The starting design was an 87-residue minibinder that lay against thymidylate kinase from Oceanospirillaceae, making its contacts through its second helix.

Target sequence: MAFFIVLEGLDGVGKTTVARALTEDPYYTYLSTPGKELQPLRSAITEGLGESQTARALFYAATVQAEGERAAILLQQGKSVVMDRYSASTIAYAKARGVEIDLDATLSKVIKPDLTILLTLDEQERQRRLAQRGTTAEDQETLQPEFRQKVLTELRQRCDVEIDLTGCDEWEACFYTLLQFNAFLSTNRSPA

Starting binder sequence: PKGDPKDEKEADELYDEMMGYFDEAFDLMEDEILASEIRNYRTWPKLGKRKFKRTGEFEELIELNKDGIEFLKELIEELKEERRRKQ

Predicted starting complex, target first:
């Protein structure tokens, strides 16, 4: 039996670090949106789409569809998936940017995760981490309190559980993530 | 200075013993959801080993591995008891 797990959160919370650590076990496969082939091209693609936030949102939606299909293949092969951002990210950021396309409807048929976990962090600590590693233009948007709150509001509506990573090291963050996954498994021992 | 090398050796021996119990438990399990949960239990101490070896906190690693062994022994006995009830 294989499971599709999604990690969501603002940049700088440690999401990618947790996802990478969990997928060191070969039972799990790491995926991300955009996928590994498009991730290094992301800045050039979004610059090429110009000023249109709608065009950029459609690009991210296409990556959700593509990586969702890749996840489905892996799940059919009996491999569990940890996805670093998925439909919740694409929808939340697009809505916060004022994109008018109904992305909930557009993405309604993508494969649904078994569990979506929102990772959060104390805002001062998050901004400190972003400053140390460098930021994308999208990271810079989340420095704006109103934009950040809009994104978090939309993420909270689309995530099953939230884990506050404030004060956690990598091992603790992975531990709490695995506890939430096991709690989900225990709830699902009684098949619907 | 970092932790005692004798404690590191003990932690490593307990880790190897614990991995053997994981293998035994997997051989006994028929429930795929339980197997997934136990696989997550194996993932966490693997990451803990990396952390506590880096910090030299071998006493904490010993405790972690002892707790895992105790849990796995209880699980294995429960799985064997279930098999006996079906006979």
């Amino acid at each position: 039996m294989a499971f599709f797990i999604v990690l969501e959160g603002l940049d700088g919370v440690g999401k990618t670090t947790v996802a990478r650590a969990l997928t060191e076990d070969p039972y799990y496969t790491y995926l991300s949106t955009p996928g590994k082939e498009l991730q290094p091209l992301r800045s050039a693609i979004t610059e090429g789409l110009g000023e249109s936030q709608t065009a950029r949102a459609l690009f991210y939606a296409a990556t959700v569809q593509a990586e969702g299909e890749r996840a489905a293949i892996l799940l059919q092969q009996g491999k569990s998936v940890v996805m670093d951002r998925y439909s919740a990210s694409t929808i939340a950021y697009a809505k916060a940017r004022g994109v008018e396309i109904d992305l909930d409807a557009t993405l309604s048929k993508v494969i649904k995760p078994d569990l979506t976990i929102l990772l959060t962090l104390d805002e001062q600590e998050r901004q400190r981490r972003l400053a140390q590693r460098g930021t994308t233009a999208e990271d810079q948007e989340t420095l704006q309190p109103e934009f950040r709150q809009k994104v978090l509001t939309e993420l909270r509506q689309r995530c099953d559980v939230e884990i506050d990573l404030t004060g956690c090291d990598e091992w603790e963050a992975c531990f709490y993530t695995l506890l939430q996954f096991n709690a989900f498994l225990s709830t699902n021992r009684s098949p619907a | 200075p970092k932790g005692d090398p004798k404690d590191e050796k003990e932690a490593d021996e307990l880790y190897d013993e614990m991995m053997g119990y994981f293998d035994e438990a997997f051989d006994l399990m028929e429930d795929e959801i339980l197997a997934s949960e136990i696989r997550n239990y194996r993932t966490w101490p693997k990451l803990g080993k990396r952390k506590f070896k880096r910090t030299g906190e071998f006493e904490e690693l010993i405790e972690l591995n002892k707790d895992g062994i105790e849990f796995l022994k209880e699980l294995i006995e429960e799985l064997k008891e279930e098999r006996r009830r079906k006979q």

All structures and binding effects described here were computed, and experiments would be needed to confirm them.

At one end of the interface, the binder's Ile33 and Glu37 rested against the target's Leu185. In the middle, binder Asn40 hydrogen-bonded to target Tyr28 and Asn182. At the far end, binder Trp44, Lys51 and Phe52 gathered around target Trp171, while binder Arg42, Arg50 and Lys51 formed salt bridges with acidic target residues.

The first trial, R39E, ranked far lower than the starting design. Binder Arg39 had lain against the target's Tyr27, and with glutamate there the complex could not be modelled with confidence. Reversing the charge close to the target's Asp25 may have introduced repulsion.

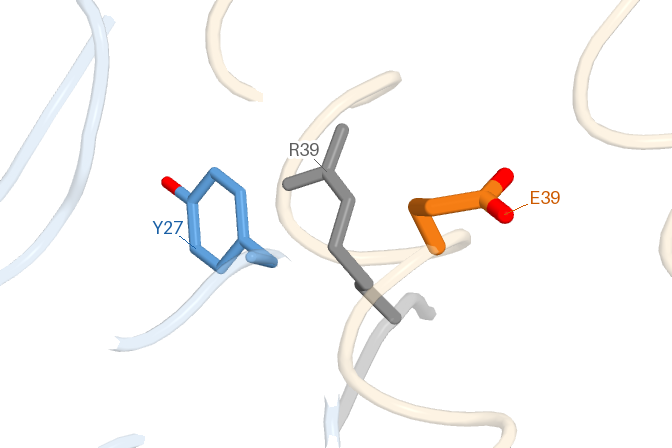
R39E is overlaid on the earlier pose beside target Tyr27, with the old side chain gray, the new one orange and the target blue. Each close-up shows one of several predicted models, with close polar atoms joined by dashes; the text follows the consensus of the predictions, so the two can differ.

With E37Q, predicted affinity rose sharply. Glutamine gave up the glutamate's salt bridge to target Arg189, but kept contact with Leu185 and a hydrogen bond to Ser186. It added two hydrogen bonds with Asn182, one through each residue's backbone. Elsewhere, binder Trp44 gained a backbone hydrogen bond to target Trp171, and binder Ser36 lost its bond to Tyr27. A neutral amide, which can both donate and accept, probably suited this site better than a charge. This design became the running best.

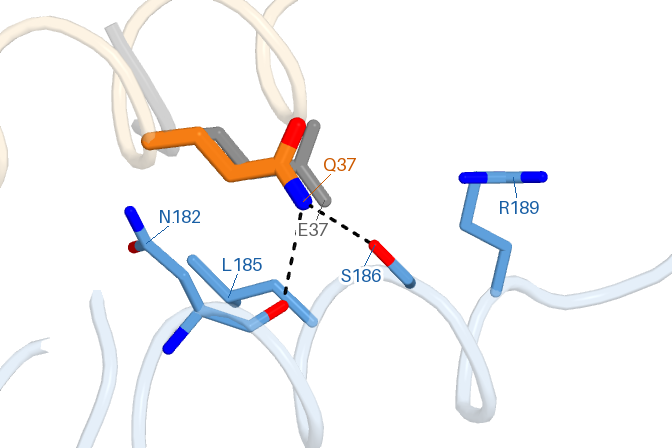
E37Q is shown with target Asn182, Leu185, Ser186 and Arg189.

K46N weakened the modelled interaction. Binder Lys46 had only grazed the target's Asp25, and asparagine made no lasting contact. Trp44's backbone bond to Trp171 also disappeared. Even a loosely placed positive charge may have helped beside this acidic loop.

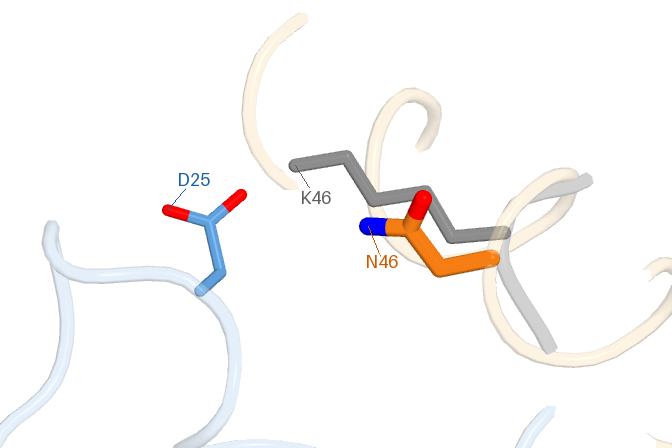
K46N is shown near target Asp25.

Predicted affinity fell steeply with N40G. Besides its hydrogen bonds, binder Asn40 had packed against the target's Leu178 and Phe181, and the glycine variant had no reliable placement. Glycine removes the side chain and tends to loosen a helix, and either effect could have mattered.

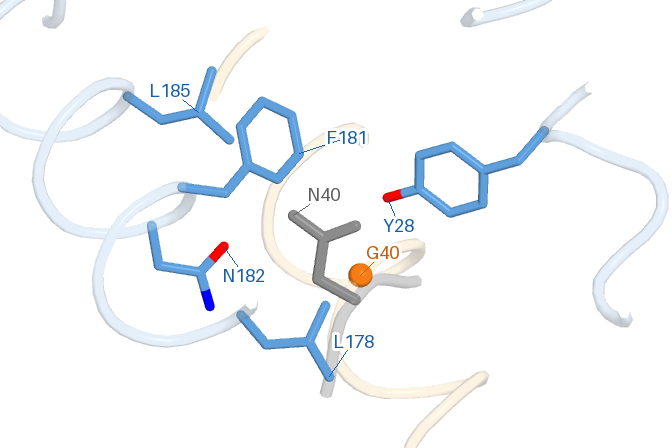
N40G is shown with target Tyr28, Leu178, Phe181, Asn182 and Leu185.

The next trial combined Y41V and K51Q, and it ranked much lower. Binder Tyr41 had only brushed target Asn182, whereas Lys51 had paired with Asp169 and leaned on Trp171. No dependable binding arrangement emerged. The missing salt bridge was a plausible cause, but the two replacements were never tested apart.

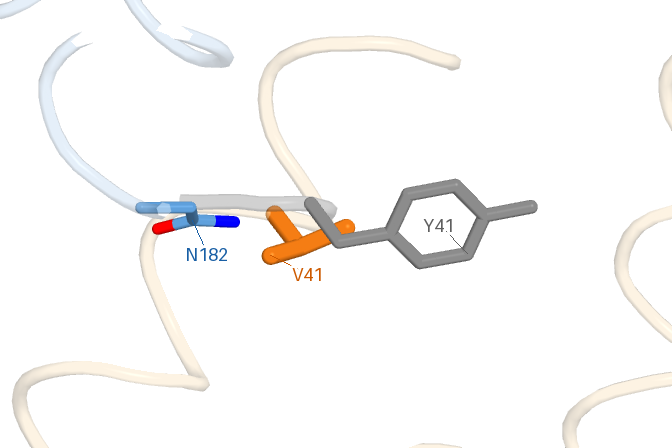
Y41V is overlaid on the earlier pose near target Asn182.

R39Y made the modelled interaction much weaker. Tyrosine still packed against the target's Tyr27, but binder Gln37 lost both hydrogen bonds to Asn182. Since glutamate had also fared badly here, arginine's positive charge or flexible reach seemed to supply something that ring contact alone could not.

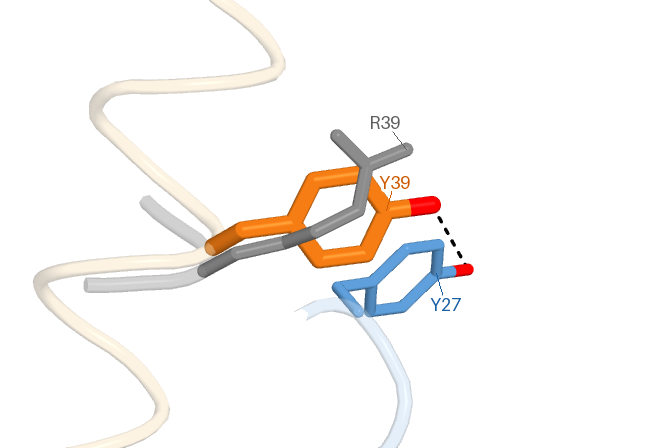
R39Y is shown against target Tyr27.

I33K brought a large drop in predicted affinity. Binder Ile33 had nestled against the target's Met1, Leu185 and Arg189, and the lysine variant could not be positioned with confidence. A positive charge was probably a poor substitute for a hydrophobic side chain on this largely nonpolar patch, especially beside an arginine.

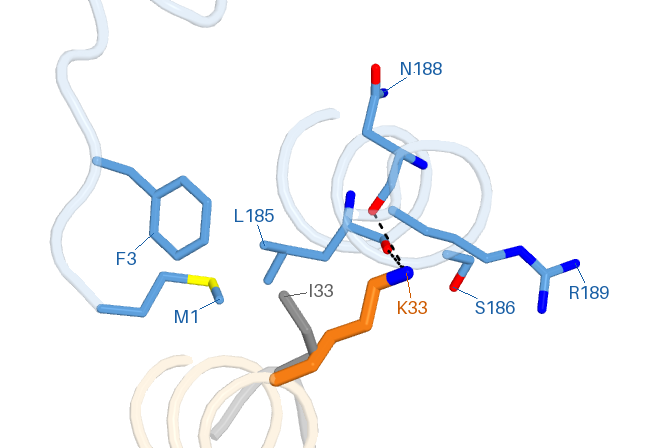
I33K is shown with target Met1, Phe3, Leu185 and Arg189 among its neighbors.

E32Q left the ranking about the same, and the running best was kept. Binder Glu32 had touched the target's Met1 and hydrogen-bonded to its backbone, while glutamine held no steady contact. That attachment to the tip of the target chain apparently contributed little.

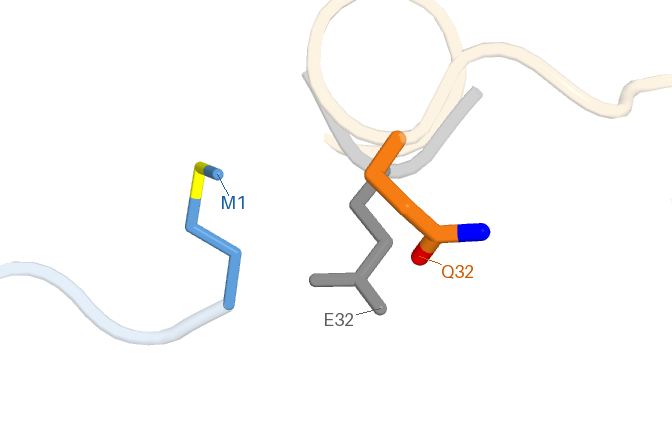
E32Q is shown beside target Met1.

The I33V variant ranked lower. Valine touched the same target residues as isoleucine, Met1, Leu185 and Arg189, so no lost partner explained the result. Being one carbon smaller, it may have filled the space less completely. Together with the lysine result, this suggested a need for nonpolar bulk.

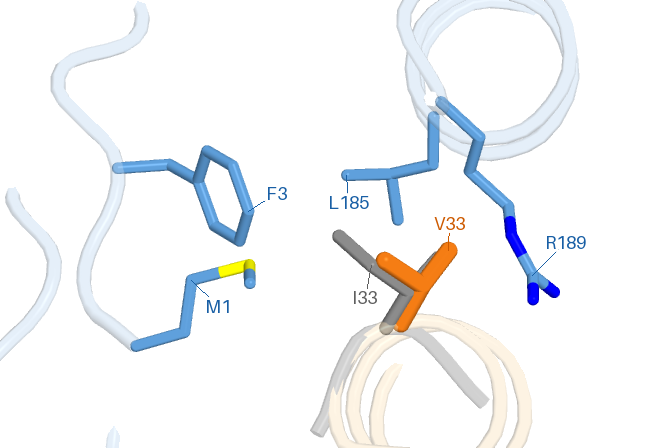
I33V is shown with target Met1, Phe3, Leu185 and Arg189.

When N40L and R50D were made together, predicted affinity fell a long way. Leucine packed against the target's Tyr28, Leu178 and Phe181 but could not reproduce asparagine's hydrogen bonds. Aspartate lost the arginine's salt bridges to target Glu24 and Glu170 and put a like charge near Glu24. Binder Gln37 also traded its two bonds with Asn182 for a different one. Small gains at binder Ser36 and Trp44 did not compensate, and either replacement could have driven the decline.

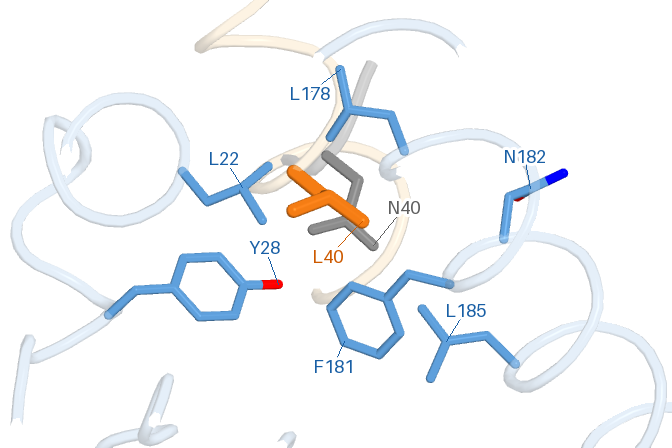
N40L is shown among target residues including Tyr28, Leu178, Phe181 and Asn182.

Q37N ranked far below the running best. Binder Gln37 had engaged the target's Asn182, Leu185 and Ser186, whereas asparagine yielded no trustworthy model of the complex. The two share an amide, but asparagine is one methylene shorter, so reach was probably essential.

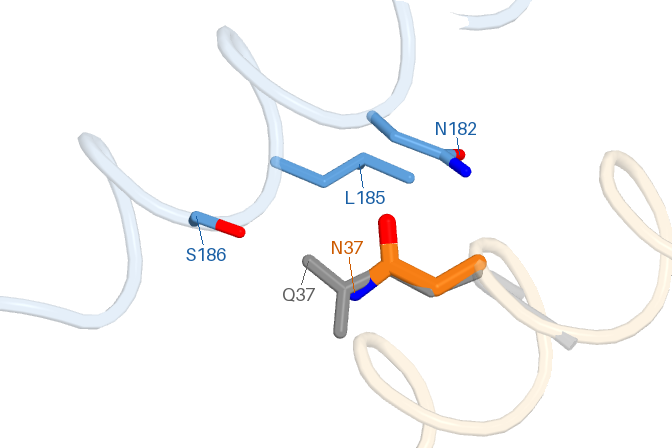
Q37N is shown with target Asn182, Leu185 and Ser186.

With Q37M, the modelled interaction got weaker. Methionine packed against the same three target residues and kept the hydrogen bond from its own backbone to Asn182. However, the bonds to Ser186 and to the backbone of Asn182 were gone. Length seemed to preserve the fit without replacing the amide's chemistry.

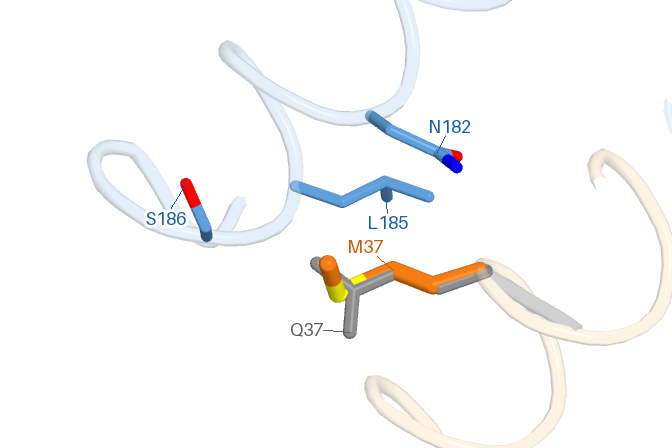
Q37M is shown against target Asn182, Leu185 and Ser186.

Q37K lowered predicted affinity greatly. Lysine retained the packing and a hydrogen bond to target Ser186, but lost both bonds to Asn182. Its charge may also have been unwelcome near target Arg189. Across these variants, the position appeared to favor length, neutrality and hydrogen bonding all at once.

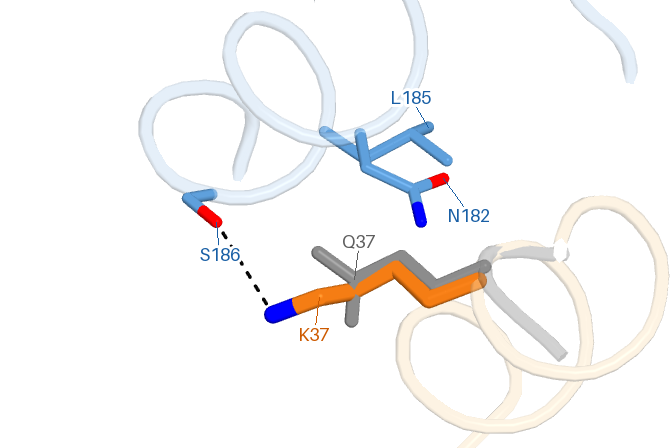
Q37K is shown beside target Asn182, Leu185 and Ser186.

The pair R42L and L47I left the modelled interaction far weaker. Leucine at position 42 lost the salt bridge to target Asp25, although binder Arg39 picked one up. Isoleucine at position 47 kept contact with target Ala21 and Cys174 and added Leu22, while binder Trp44 lost its backbone bond to Trp171. The lost charge or isoleucine's different branching might have been responsible, but the contacts did not settle which.

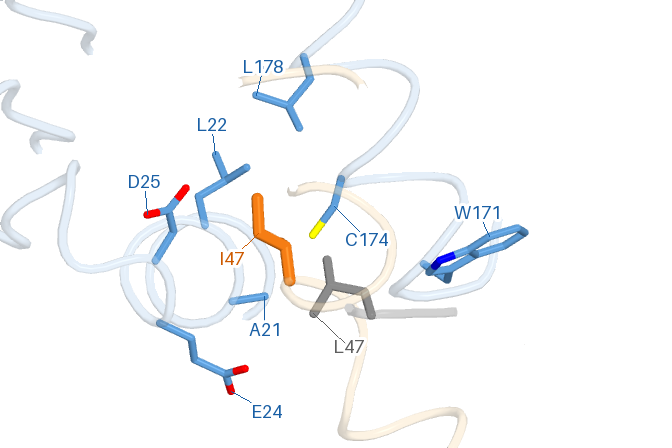
L47I is shown among target residues including Ala21, Leu22 and Cys174.

Made together, N40I and W44L ranked lower. Isoleucine kept contact with the target's Leu178 and Phe181 but lost the hydrogen bonds to Tyr28 and Asn182. Leucine touched Phe175 and Leu178 but no longer met Trp171, and binder Phe52 lost that partner too. Binder Ser36 regained its bond to Tyr27, while Gln37 lost one to Asn182. Both the polar anchor and the aromatic cluster had been disturbed, so neither replacement could be singled out.

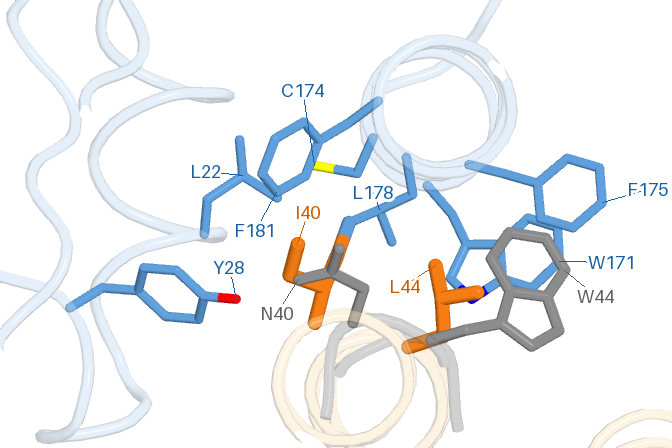
N40I and W44L are shown with target residues including Tyr28, Trp171, Phe175, Leu178 and Phe181.

S36I made the modelled interaction much stronger. Binder Ser36 had only skimmed the target, whereas isoleucine packed against Phe3, Tyr27, Phe181 and Leu185. Binder Ile33 also gained contact with Phe3, and Arg39 with Asp25. The larger nonpolar side chain probably filled a hydrophobic hollow that serine had left mostly empty. This replacement joined E37Q in the running best.

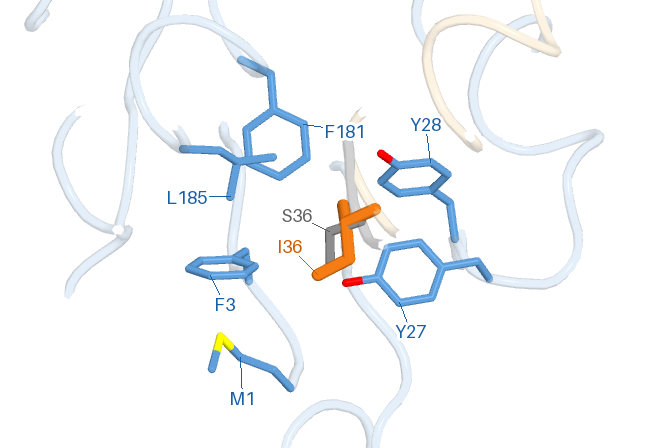
S36I is shown among target residues including Phe3, Tyr27, Phe181 and Leu185.

Predicted affinity was essentially unchanged by K86R, which was not carried forward. The position lay in the binder's third helix, where neither lysine nor arginine made steady contact with the target. Little effect was to be expected from a swap that kept the charge away from the interface.

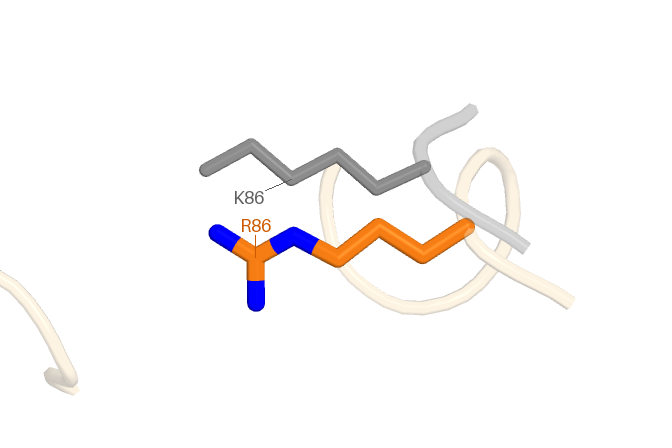
K86R is shown with no target residue close enough to draw.

T43H and P45M together raised predicted affinity. Binder Thr43 had packed against target Leu178, while histidine instead hydrogen-bonded to the backbone of Ala21 and Leu22 and touched Leu22, Glu24 and Asp25. Binder Trp44 gained a bond to the backbone of Trp171, and Arg42 lost its salt bridge to Asp25. Neither proline nor methionine at position 45 made steady target contact, though removing a proline may have steadied the helix. The gain could not be divided between the two replacements, and both were kept.

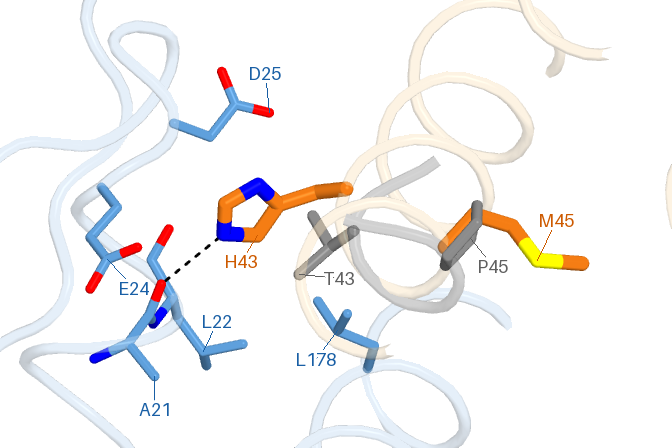
The T43H and P45M variant is shown with target Ala21, Leu22, Glu24, Asp25 and Leu178.

That design was the best overall. It carried S36I, E37Q, T43H and P45M, ranked far higher than the start, and had a confidently predicted interface.

Final binder sequence: PKGDPKDEKEADELYDEMMGYFDEAFDLMEDEILAIQIRNYRHWMKLGKRKFKRTGEFEELIELNKDGIEFLKELIEELKEERRRKQ

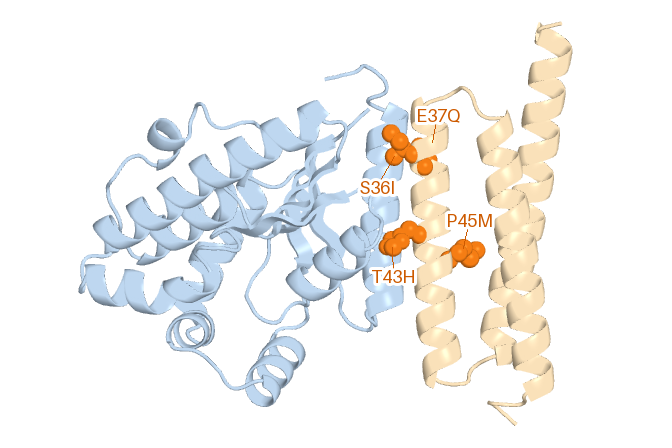
The final complex has the target in pale blue, the binder in pale orange and the changed side chains as orange spheres.

For this target, the predictions favored a helix with isoleucine-sized nonpolar side chains at binder positions 33 and 36, covering the patch around target Phe3 and Leu185. Beside them they favored neutral amides: glutamine at 37 for target Asn182 and Ser186, and asparagine at 40 for Tyr28 and Asn182. Arginine was preferred at 39 and lysine at 46, near target Asp25. Histidine at 43 and methionine at 45 were favored as a pair. The best design also kept Trp44 and Phe52 against target Trp171, and Arg50 and Lys51 opposite acidic partners, although these were never tested singly.

The predictions argued against lysine or a smaller side chain at 33, a charged, shorter or nonpolar residue at 37, glycine at 40, and removing positive charge along the target's acidic edge.